Modeller: The target is the Rrf2 family transcriptional regulator from Desulfuribacillus stibiiarsenatis.
Target sequence: MLQLTKQGDYAIRTVIELSKQIPNAVVPTKQIASAQNIPEVYLTKIVQMLVRSGILETIRGARGGVRLLRNPKELNFRHVIEAVEGPIALNRCIESSMRCDRTQTCDTHPAWKTINQKLIEELEKVTFDTLIKHK
Starting binder sequence: MDDEDEAELMLALRDLGDRQIEKHLAFLRRLKDIVDRNGGSSESARSFLRFLESFIRAARRVLEENEAEEAERNG

Computed backbone of the complex, before any changes:
Amino acid sequence: MLQLTKQGDYAIRTVIELSKQIPNAVVPTKQIASAQNIPEVYLTKIVQMLVRSGILETIRGARGGVRLLRNPKELNFRHVIEAVEGPIALNRCIESSMRCDRTQTCDTHPAWKTINQKLIEELEKVTFDTLIKHK
Amino acid sequence: MDDEDEAELMLALRDLGDRQIEKHLAFLRRLKDIVDRNGGSSESARSFLRFLESFIRAARRVLEENEAEEAERNG
């Protein structure tokens, strides 16, 4: 099921803020929260998910924060959304296809698979580099 | 703009209930707002915006069709 709610929205905003920085910058989480209007408690959860997925890392200490591990030229919306929401699926049938053996052949399943793939392709085309270099 | 994609979207969306369609709309509108706010000058961003707008348009049409069918049935 497609569940991009505040969690996915905030995750994308977090990566946008990190992508604006010079390479390898460590950004305090309070700075991200303030710049993107993200509640700090929510941002803590978002950061944990993005760390687990290898998109960013935490740096401990008084001058700590988070650092982007992926290149904004290669990191796209699909990467970030799936890190916090799980696999992108517009229909439960597609999301649970592994539970539904090969016998699930309803007439709408092929249409949803095609549309779901198109959504994924469009999300993969939007890299964070293309968002921050707009003039 | 991809008219063939919009027709396929409407076909698939007609198999959903209105609640699920509205959830997809909420998601797509959030993505559209993010891209609009941060830029749209790249071709990939413009292509993504066109895809989102087509999807949103298809979803609205299906919701409107469902409302009209209910009104005919109840009228």
């Amino acid at each position: 099921m497609l569940q991009l709610t505040k969690q996915g929205d905030y995750a994308i905003r977090t990566v946008i803020e990190l992508s604006k920085q010079i390479p390898n910058a460590v950004v305090p989480t309070k700075q991200i929260a303030s710049a993107q209007n993200i509640p700090e408690v929510y941002l803590t959860k978002i950061v944990q998910m993005l760390v687990r997925s290898g998109i960013l890392e935490t740096i401990r200490g008084a001058r700590g924060g988070v650092r982007l591990l992926r290149n904004p030229k290669e990191l796209n919306f699909r990467h970030v959304i799936e890190a916090v929401e799980g696999p992108i699926a517009l229909n439960r049938c597609i999301e649970s296809s592994m539970r539904c053996d090969r016998t699930q052949t309803c007439d709408t399943h092929p249409a949803w698979k095609t549309i779901n793939q198109k959504l994924i392709e469009e999300l993969e085309k939007v890299t964070f580099d293309t968002l921050i270099k707009h003039k | 703009m991809d008219d063939e994609d919009e027709a396929e979207l409407m076909l698939a969306l007609r198999d959903l209930g209105d609640r699920q369609i509205e959830k997809h709309l909420a998601f797509l509108r959030r993505l559209k707002d993010i891209v609009d706010r941060n830029g749209g000058s790249s071709e990939s961003a413009r292509s993504f915006l066109r895809f989102l707008e087509s999807f949103i348009r298809a979803a609205r049409r299906v919701l409107e069709e469902n409302e009209a069918e209910e009104a005919e049935r109840n009228g």
Structures and shifts in binding alike are computed here; none of them is measured.

Researcher: The first step is R37M. R37 sits on the binder's second helix, its positive charge close to the target's R13, which is also positive. If we swap in methionine, does the binder hold onto the target any differently?

Modeller: Not really; the predicted hold is about the same, so the starting sequence stays the working design. M37 makes no steady contact with the target. The like charges probably cost little here, since removing one changes so little.

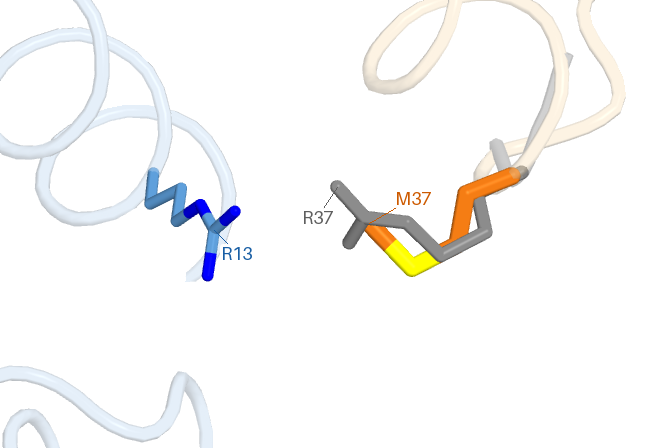
Close-up of R37M, with the old side chain in gray, the new one in orange and the target's R13 in blue. Dashes in these pictures mark polar contacts in a single prediction; the discussion ignores those that don't recur across predictions.

Researcher: Next is E53S, on the third helix. E53 has no steady contact with the target. How should this variant be ranked against the working design?

Modeller: Level with it, by prediction, and the working design is unchanged. S53 doesn't touch the target steadily either. With no contact before or after, a neutral result is unsurprising.

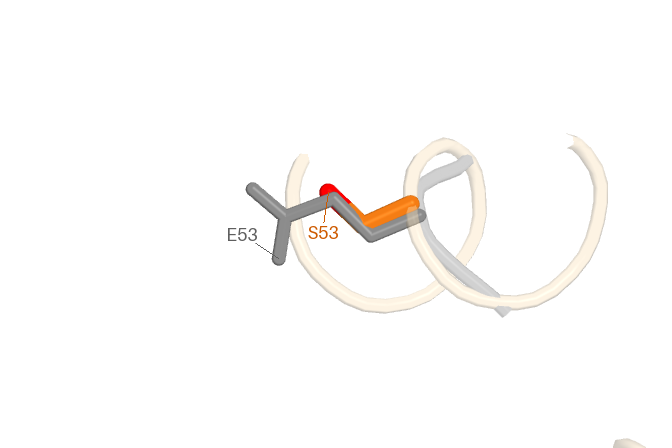
Close-up of E53S, where no target residue is close enough to be drawn.

Researcher: Now two swaps on the second helix, H24I + R30E. H24 lies against the target's L2 and L90 and hydrogen-bonds to the backbone of L90. R30 forms a salt bridge with the target's D9. Does the pair give better affinity than the working design has?

Modeller: No, poorer affinity is predicted, and the pair is dropped. The binder settles into a shifted pose, with I24 against the target's W112 and E30 against its L4. Elsewhere, A12 loses W112, N38 loses L131, and S44 loses its hydrogen bond to the backbone of K125. One likely factor is that R30E puts a negative charge where a positive one had paired with D9, but the two swaps can't be separated.

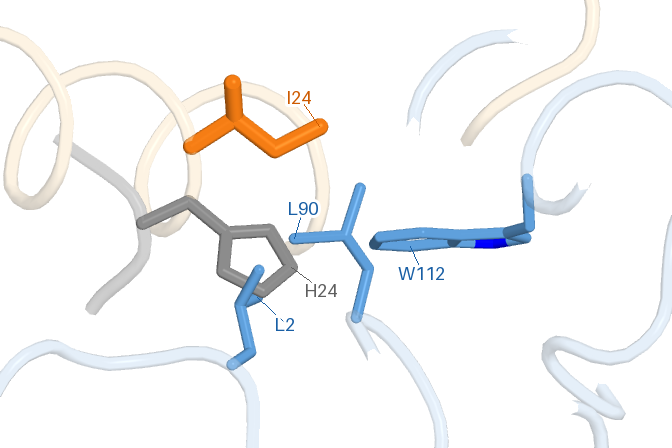
Close-up of H24I, with the target's L2, L90 and W112.

Researcher: The next step is S44G, on the third helix. S44 hydrogen-bonds to the backbone of the target's K125 and rests against that residue. Is glycine predicted to strengthen or weaken binding?

Modeller: Predicted to strengthen it, so S44G is carried forward and the working design now has G44. The glycine itself only grazes the target's K125 and V126. Its neighbours do more: S47 gains a hydrogen bond to K125, and the backbone of F48 gains one to E122. There are losses too, namely D5's salt bridge with K118 and L31's contact with F77. Perhaps the smaller residue leaves room for the new hydrogen bonds, though that is only an inference.

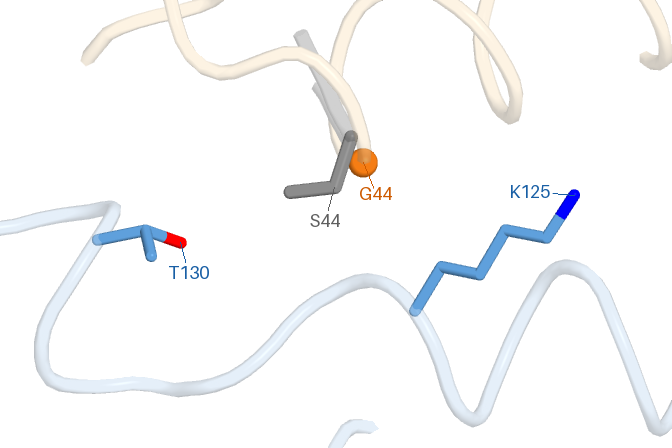
Close-up of S44G, with the target's K125 and T130.

Researcher: Staying on that helix, take G44Y + F48Y. G44 makes only that slight contact with K125 and V126. F48 is buried against the target's F77, E122, L123 and V126, with its backbone hydrogen-bonded to E122. If both become tyrosine, does the binder hold on any differently?

Modeller: Yes, it is predicted to lose hold by a large margin, and G44 and F48 stay. The model no longer places the binder with any confidence, so there are no new contacts worth reading. Bulk at 44 and an added polar group at 48 are both plausible culprits, and nothing here tells them apart.

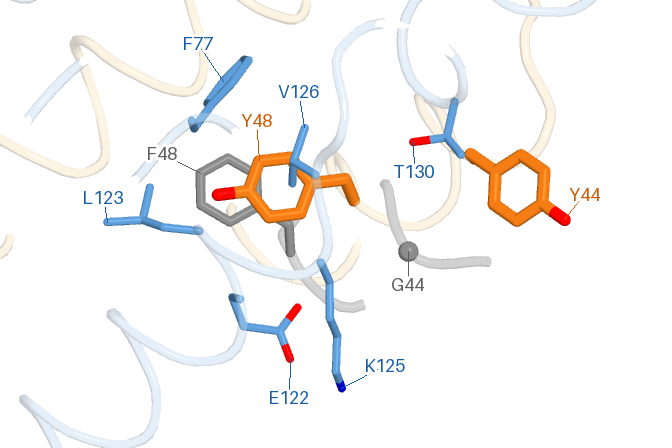
Close-up of G44Y and F48Y, with the target's F77, E122, L123, K125, V126 and T130.

Researcher: Next, L9M + R37D. L9, on the first helix, presses on the target's I115. R37 still has only its like charge near R13. How should this variant be ranked against the working design?

Modeller: Level with it, as predicted, so neither swap is kept. M9 still covers I115, and D37 finds no steady partner. V35 picks up the target's L131, and R30 no longer has its like charge near R13. Leucine and methionine are both greasy and similar in size, which probably explains why position 9 tolerates the change.

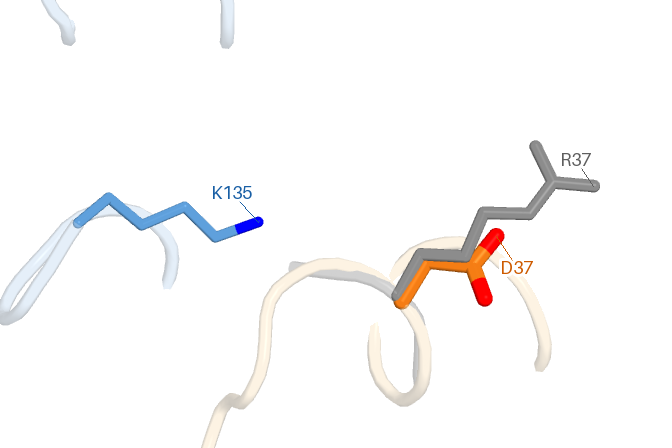
Close-up of R37D, with the target's K135.

Researcher: Now L13F + V35L. L13, on the first helix, only brushes the target's W112. V35, on the second, sits against F77. Does enlarging both give better affinity than the working design has?

Modeller: No, much poorer affinity is predicted, and both are rejected. The pose shifts, bringing F13 onto the target's I115 and L35 onto L131. L31 gains F77 and F55 gains L119, but A12 loses its backbone hydrogen bond to W112, and H24 loses both its hydrogen bond and its packing at L90. The added bulk may not fit in the original pose. Which swap does the harm is unknown.

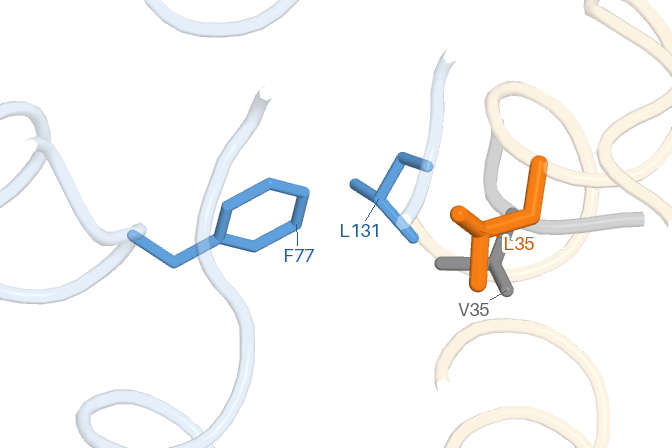
Close-up of V35L, with the target's F77 and L131.

Researcher: A single swap next: A12F, on the first helix. A12 nestles against the target's A111 and W112, and its backbone hydrogen-bonds to W112. Is phenylalanine there predicted to strengthen or weaken binding?

Modeller: Neither; predicted binding stays about the same, and A12 is retained. F12 reaches more of the target, touching L90, A111, W112 and I115, and V35 gains L131. Against that, the backbone hydrogen bond to W112 is gone and L16 loses its own contact with W112. The extra greasy surface seems to be offset by those losses.

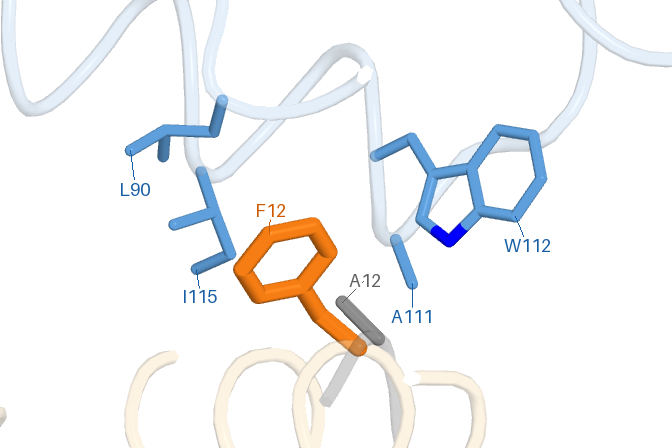
Close-up of A12F, with the target's L90, A111, W112 and I115.

Researcher: Then R30K, on the second helix. R30 contacts the target's D9 and forms a salt bridge with it, while lying near the like-charged R13. If lysine replaces it, does the binder hold on any differently?

Modeller: Hardly; the predicted hold is about equal, and R30 remains. K30 still lies against D9, though the salt bridge is no longer seen, and I34 loses its contact with D9. Lysine keeps the positive charge beside an acidic residue, which is probably why the swap is tolerated.

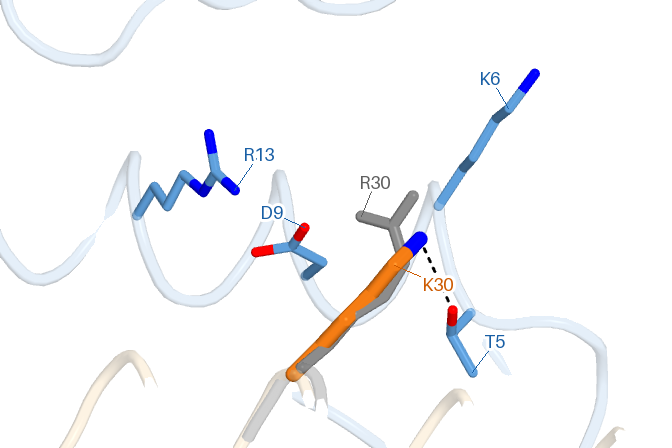
Close-up of R30K, with the target's T5, K6, D9 and R13.

Researcher: The next pair is A12E + F51M. A12 has the contacts with A111 and W112 already described. F51, on the third helix, covers the target's K118, L119 and E122. Where does this variant rank against the working design?

Modeller: Below it, by prediction, so both original residues stay. In a shifted pose, E12 lies against the target's T114 and I115, while M51 keeps L119 and E122 but not K118. L13 and H24 gain I115, and L16 gains A111. L9 loses I115, and H24 loses its contacts with L90. A charged side chain is a poor match for the greasy surface near position 12, which may contribute, but F51M could matter as well.

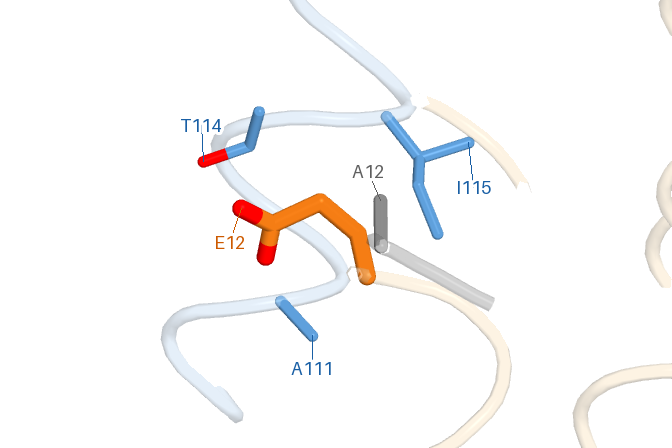
Close-up of A12E, with the old binder laid onto the new pose and the target's A111, T114 and I115.

Researcher: F27K comes next, on the second helix. F27 fills a patch made by the target's L4, T5, G8 and I81. Does lysine give better affinity than the working design has?

Modeller: No, poorer affinity is predicted, and F27 stays. K27 barely reaches T5, and the pose shifts. D5 regains a salt bridge with K118, but A12's backbone hydrogen bond to W112, N38's contact with L131 and F48's contact with F77 all go. The likely reason is that a charged side chain can't replace a greasy aromatic one against L4 and I81.

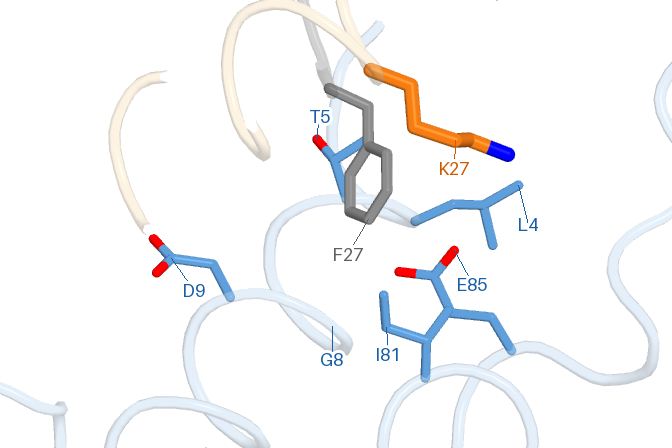
Close-up of F27K, with the target's L4, T5, G8, D9, I81 and E85.

Researcher: Back to position 37 with R37Y. The arginine's only listed interaction is still the like charge near the target's R13. Is tyrosine predicted to strengthen or weaken binding?

Modeller: Predicted to weaken it, so R37 is kept. Y37 makes no steady contact, and the one change elsewhere is a gain, V35 meeting L131. The contacts don't explain this result.

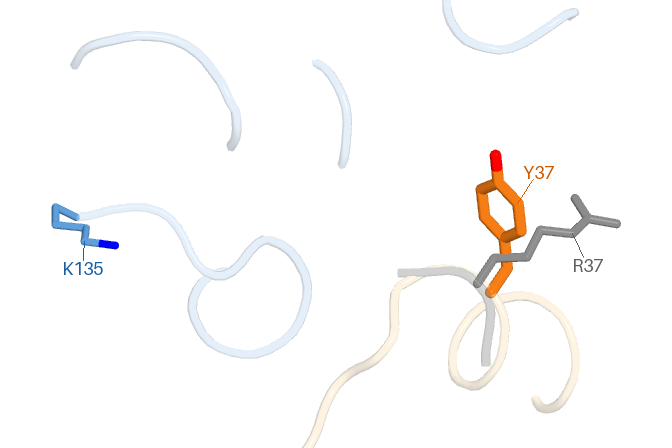
Close-up of R37Y, with the target's K135.

Researcher: Now D15S + N38Y. D15, on the first helix, scarcely meets the target's W112. N38, on the second, sits against I16 and L131. With both swapped, does the binder hold on any differently?

Modeller: Yes, it is predicted to hold on better, and both swaps join the working design. S15 rests against the target's T108 and hydrogen-bonds to W112. Y38 keeps I16 and L131 and adds a hydrogen bond to Q36. R30's like charge is no longer close to R13. Tyrosine suits a spot with both greasy and polar neighbours, but the gain belongs to the pair, as neither swap is tested alone.

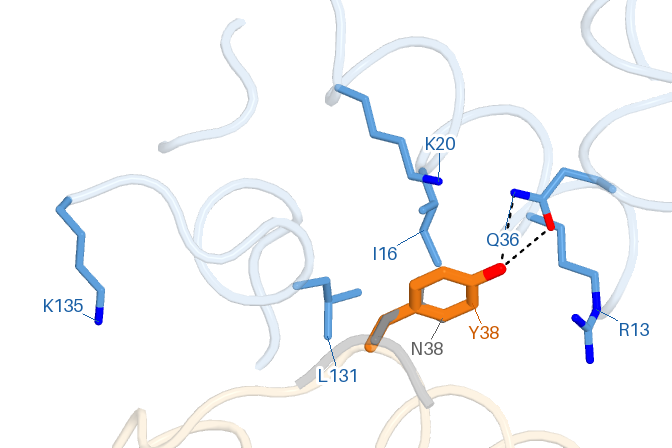
Close-up of N38Y, with the target's R13, I16, K20, Q36, L131 and K135.

Researcher: Another pair: E8T + L28F. E8, on the first helix, touches the target's A111 and T114 and hydrogen-bonds to T114. L28, on the second, has no steady contact. How does this variant rank against the working design?

Modeller: Above it, by prediction, so T8 and F28 are carried forward. T8 gives up the hydrogen bond but keeps A111 and T114 and adds I115. F28 now lies against the target's L90 and L119. The larger aromatic ring probably helps by covering greasy surface that leucine left alone, though the credit can't be divided between the swaps.

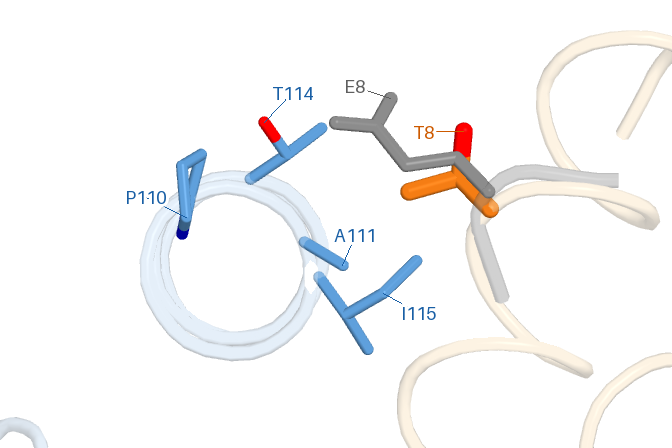
Close-up of E8T, with the target's P110, A111, T114 and I115.

Researcher: Next, F51V on the third helix. F51 still spans K118, L119 and E122 of the target. Does valine give better affinity than the working design has?

Modeller: No, the prediction is poorer affinity, and F51 stays. V51 keeps only E122. F55 gains I115, but F27 loses I81, F28 loses L90 and S42 loses T130. Valine is probably too small to cover what phenylalanine covers.

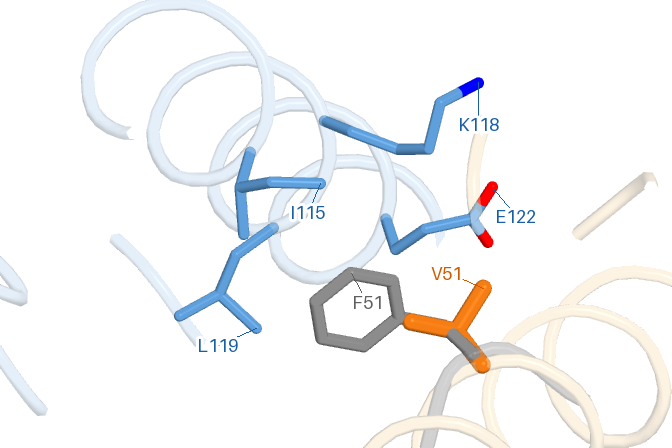
Close-up of F51V, with the target's I115, K118, L119 and E122.

Researcher: Then I21A + R30D, both on the second helix. I21 has no steady contact. R30 packs against the target's D9 and forms a salt bridge with it, with like-charged K6 nearby. Is the pair predicted to strengthen or weaken binding?

Modeller: Predicted to weaken it, so the working design is unchanged. A21 still touches nothing steadily, D30 now has its negative charge close to that of D9, and F27 loses I81. Repulsion between the two acids is a likely cause, though a contribution from I21A can't be excluded.

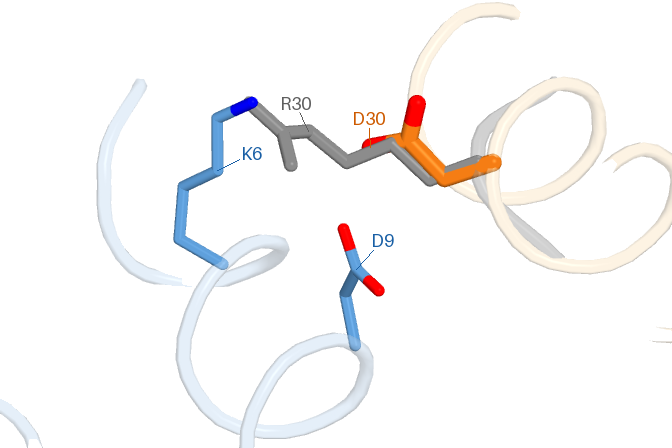
Close-up of R30D, with the target's K6 and D9.

Researcher: Next is L11F + E72A. L11, on the first helix, lies against the target's D107 and A111. E72, on the third, has no steady contact. Does the binder hold on any differently with both swapped?

Modeller: No real difference is predicted, and neither swap is adopted. F11 keeps D107 and A111 and adds T108, while A72 remains without a contact. T8 loses T114, which may cancel what the larger ring gains.

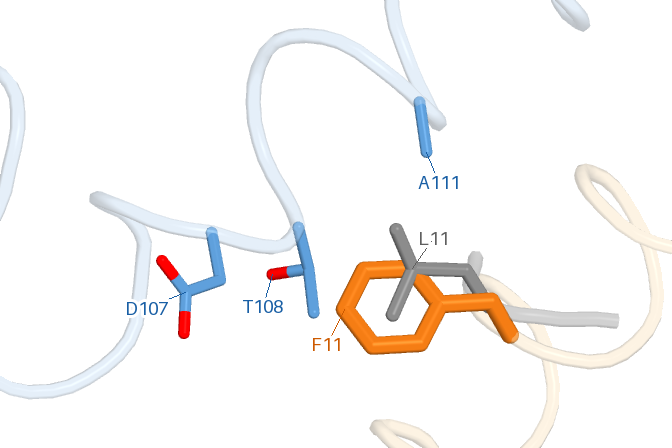
Close-up of L11F, with the target's D107, T108 and A111.

Researcher: And I34M + R46K? I34, on the second helix, sits against the target's D9, I12 and R13. R46, on the third, has no steady contact. How should this variant be ranked against the working design?

Modeller: Below it, by prediction, so I34 and R46 stay. M34 keeps D9 and I12 but loses R13, and K46 still touches nothing steadily. The lost contact may matter, but it is a small change to rest an explanation on.

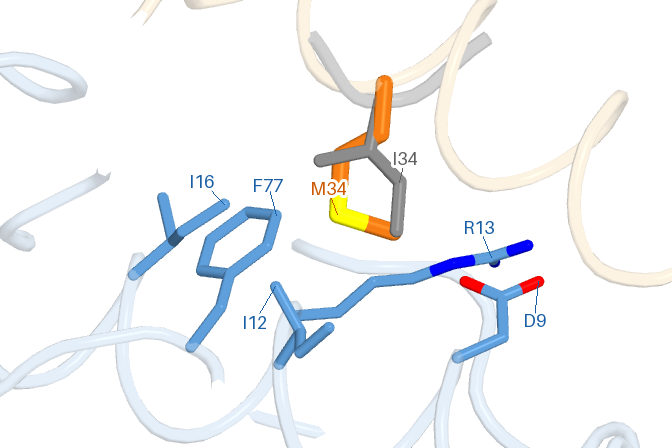
Close-up of I34M, with the target's D9, I12, R13, I16 and F77.

Researcher: Which design is the best overall?

Modeller: The one carrying S44G, D15S + N38Y and E8T + L28F. It is predicted to bind far better than the starting design, with a confidently modelled interface.
Final binder sequence: MDDEDEATLMLALRSLGDRQIEKHLAFFRRLKDIVDRYGGSSEGARSFLRFLESFIRAARRVLEENEAEEAERNG

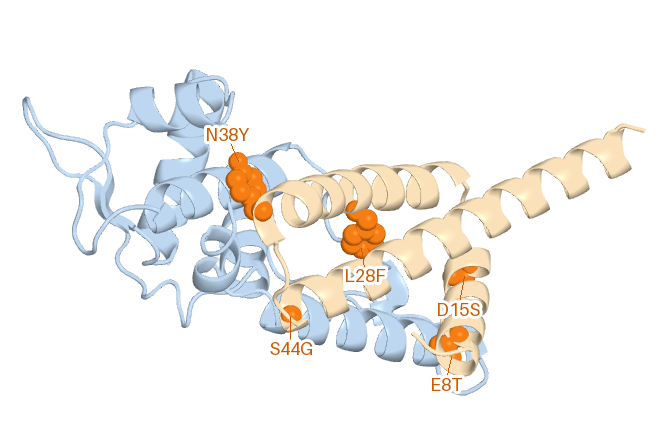
The whole final complex, with the target in pale blue, the binder in pale orange and the side chains that differ from the start as orange spheres.

Researcher: So what does this target want from a binder?

Modeller: The predictions favor greasy side chains across much of the interface. On the second helix, F27 covers the target's L4 and I81, and lysine there is predicted to weaken binding. On the third, F51 covers K118, L119 and E122; valine is too little, and methionine also fares worse, though only alongside A12E. F48 sits among F77, E122, L123 and V126, and is best left alone, since its one replacement came with G44Y in a variant that loses its pose. F28, against L90 and L119, arrives in a winning pair.

Position 30 favors a positive charge facing the target's D9. Lysine holds level, while both acidic replacements fall in weaker pairs. Position 38 appears to suit tyrosine, which combines contact with I16 and L131 and a hydrogen bond to Q36, and S15 may help at W112.

Size matters too. Glycine at 44 is favored over serine, and tyrosine there is a risk. Position 12 accepts alanine or phenylalanine equally, but glutamate appears in a weaker pair. Leucine at 9 and 11 can become methionine and phenylalanine respectively with little change, whereas enlarging 13 and 35 together is best avoided.

Finally, easing a like charge isn't a reliable route to improvement: at 37, methionine is neutral, aspartate is neutral alongside L9M, and tyrosine is worse. More contacts don't guarantee a gain either, as A12F shows. What the predictions reward is a new contact that leaves the others largely in place.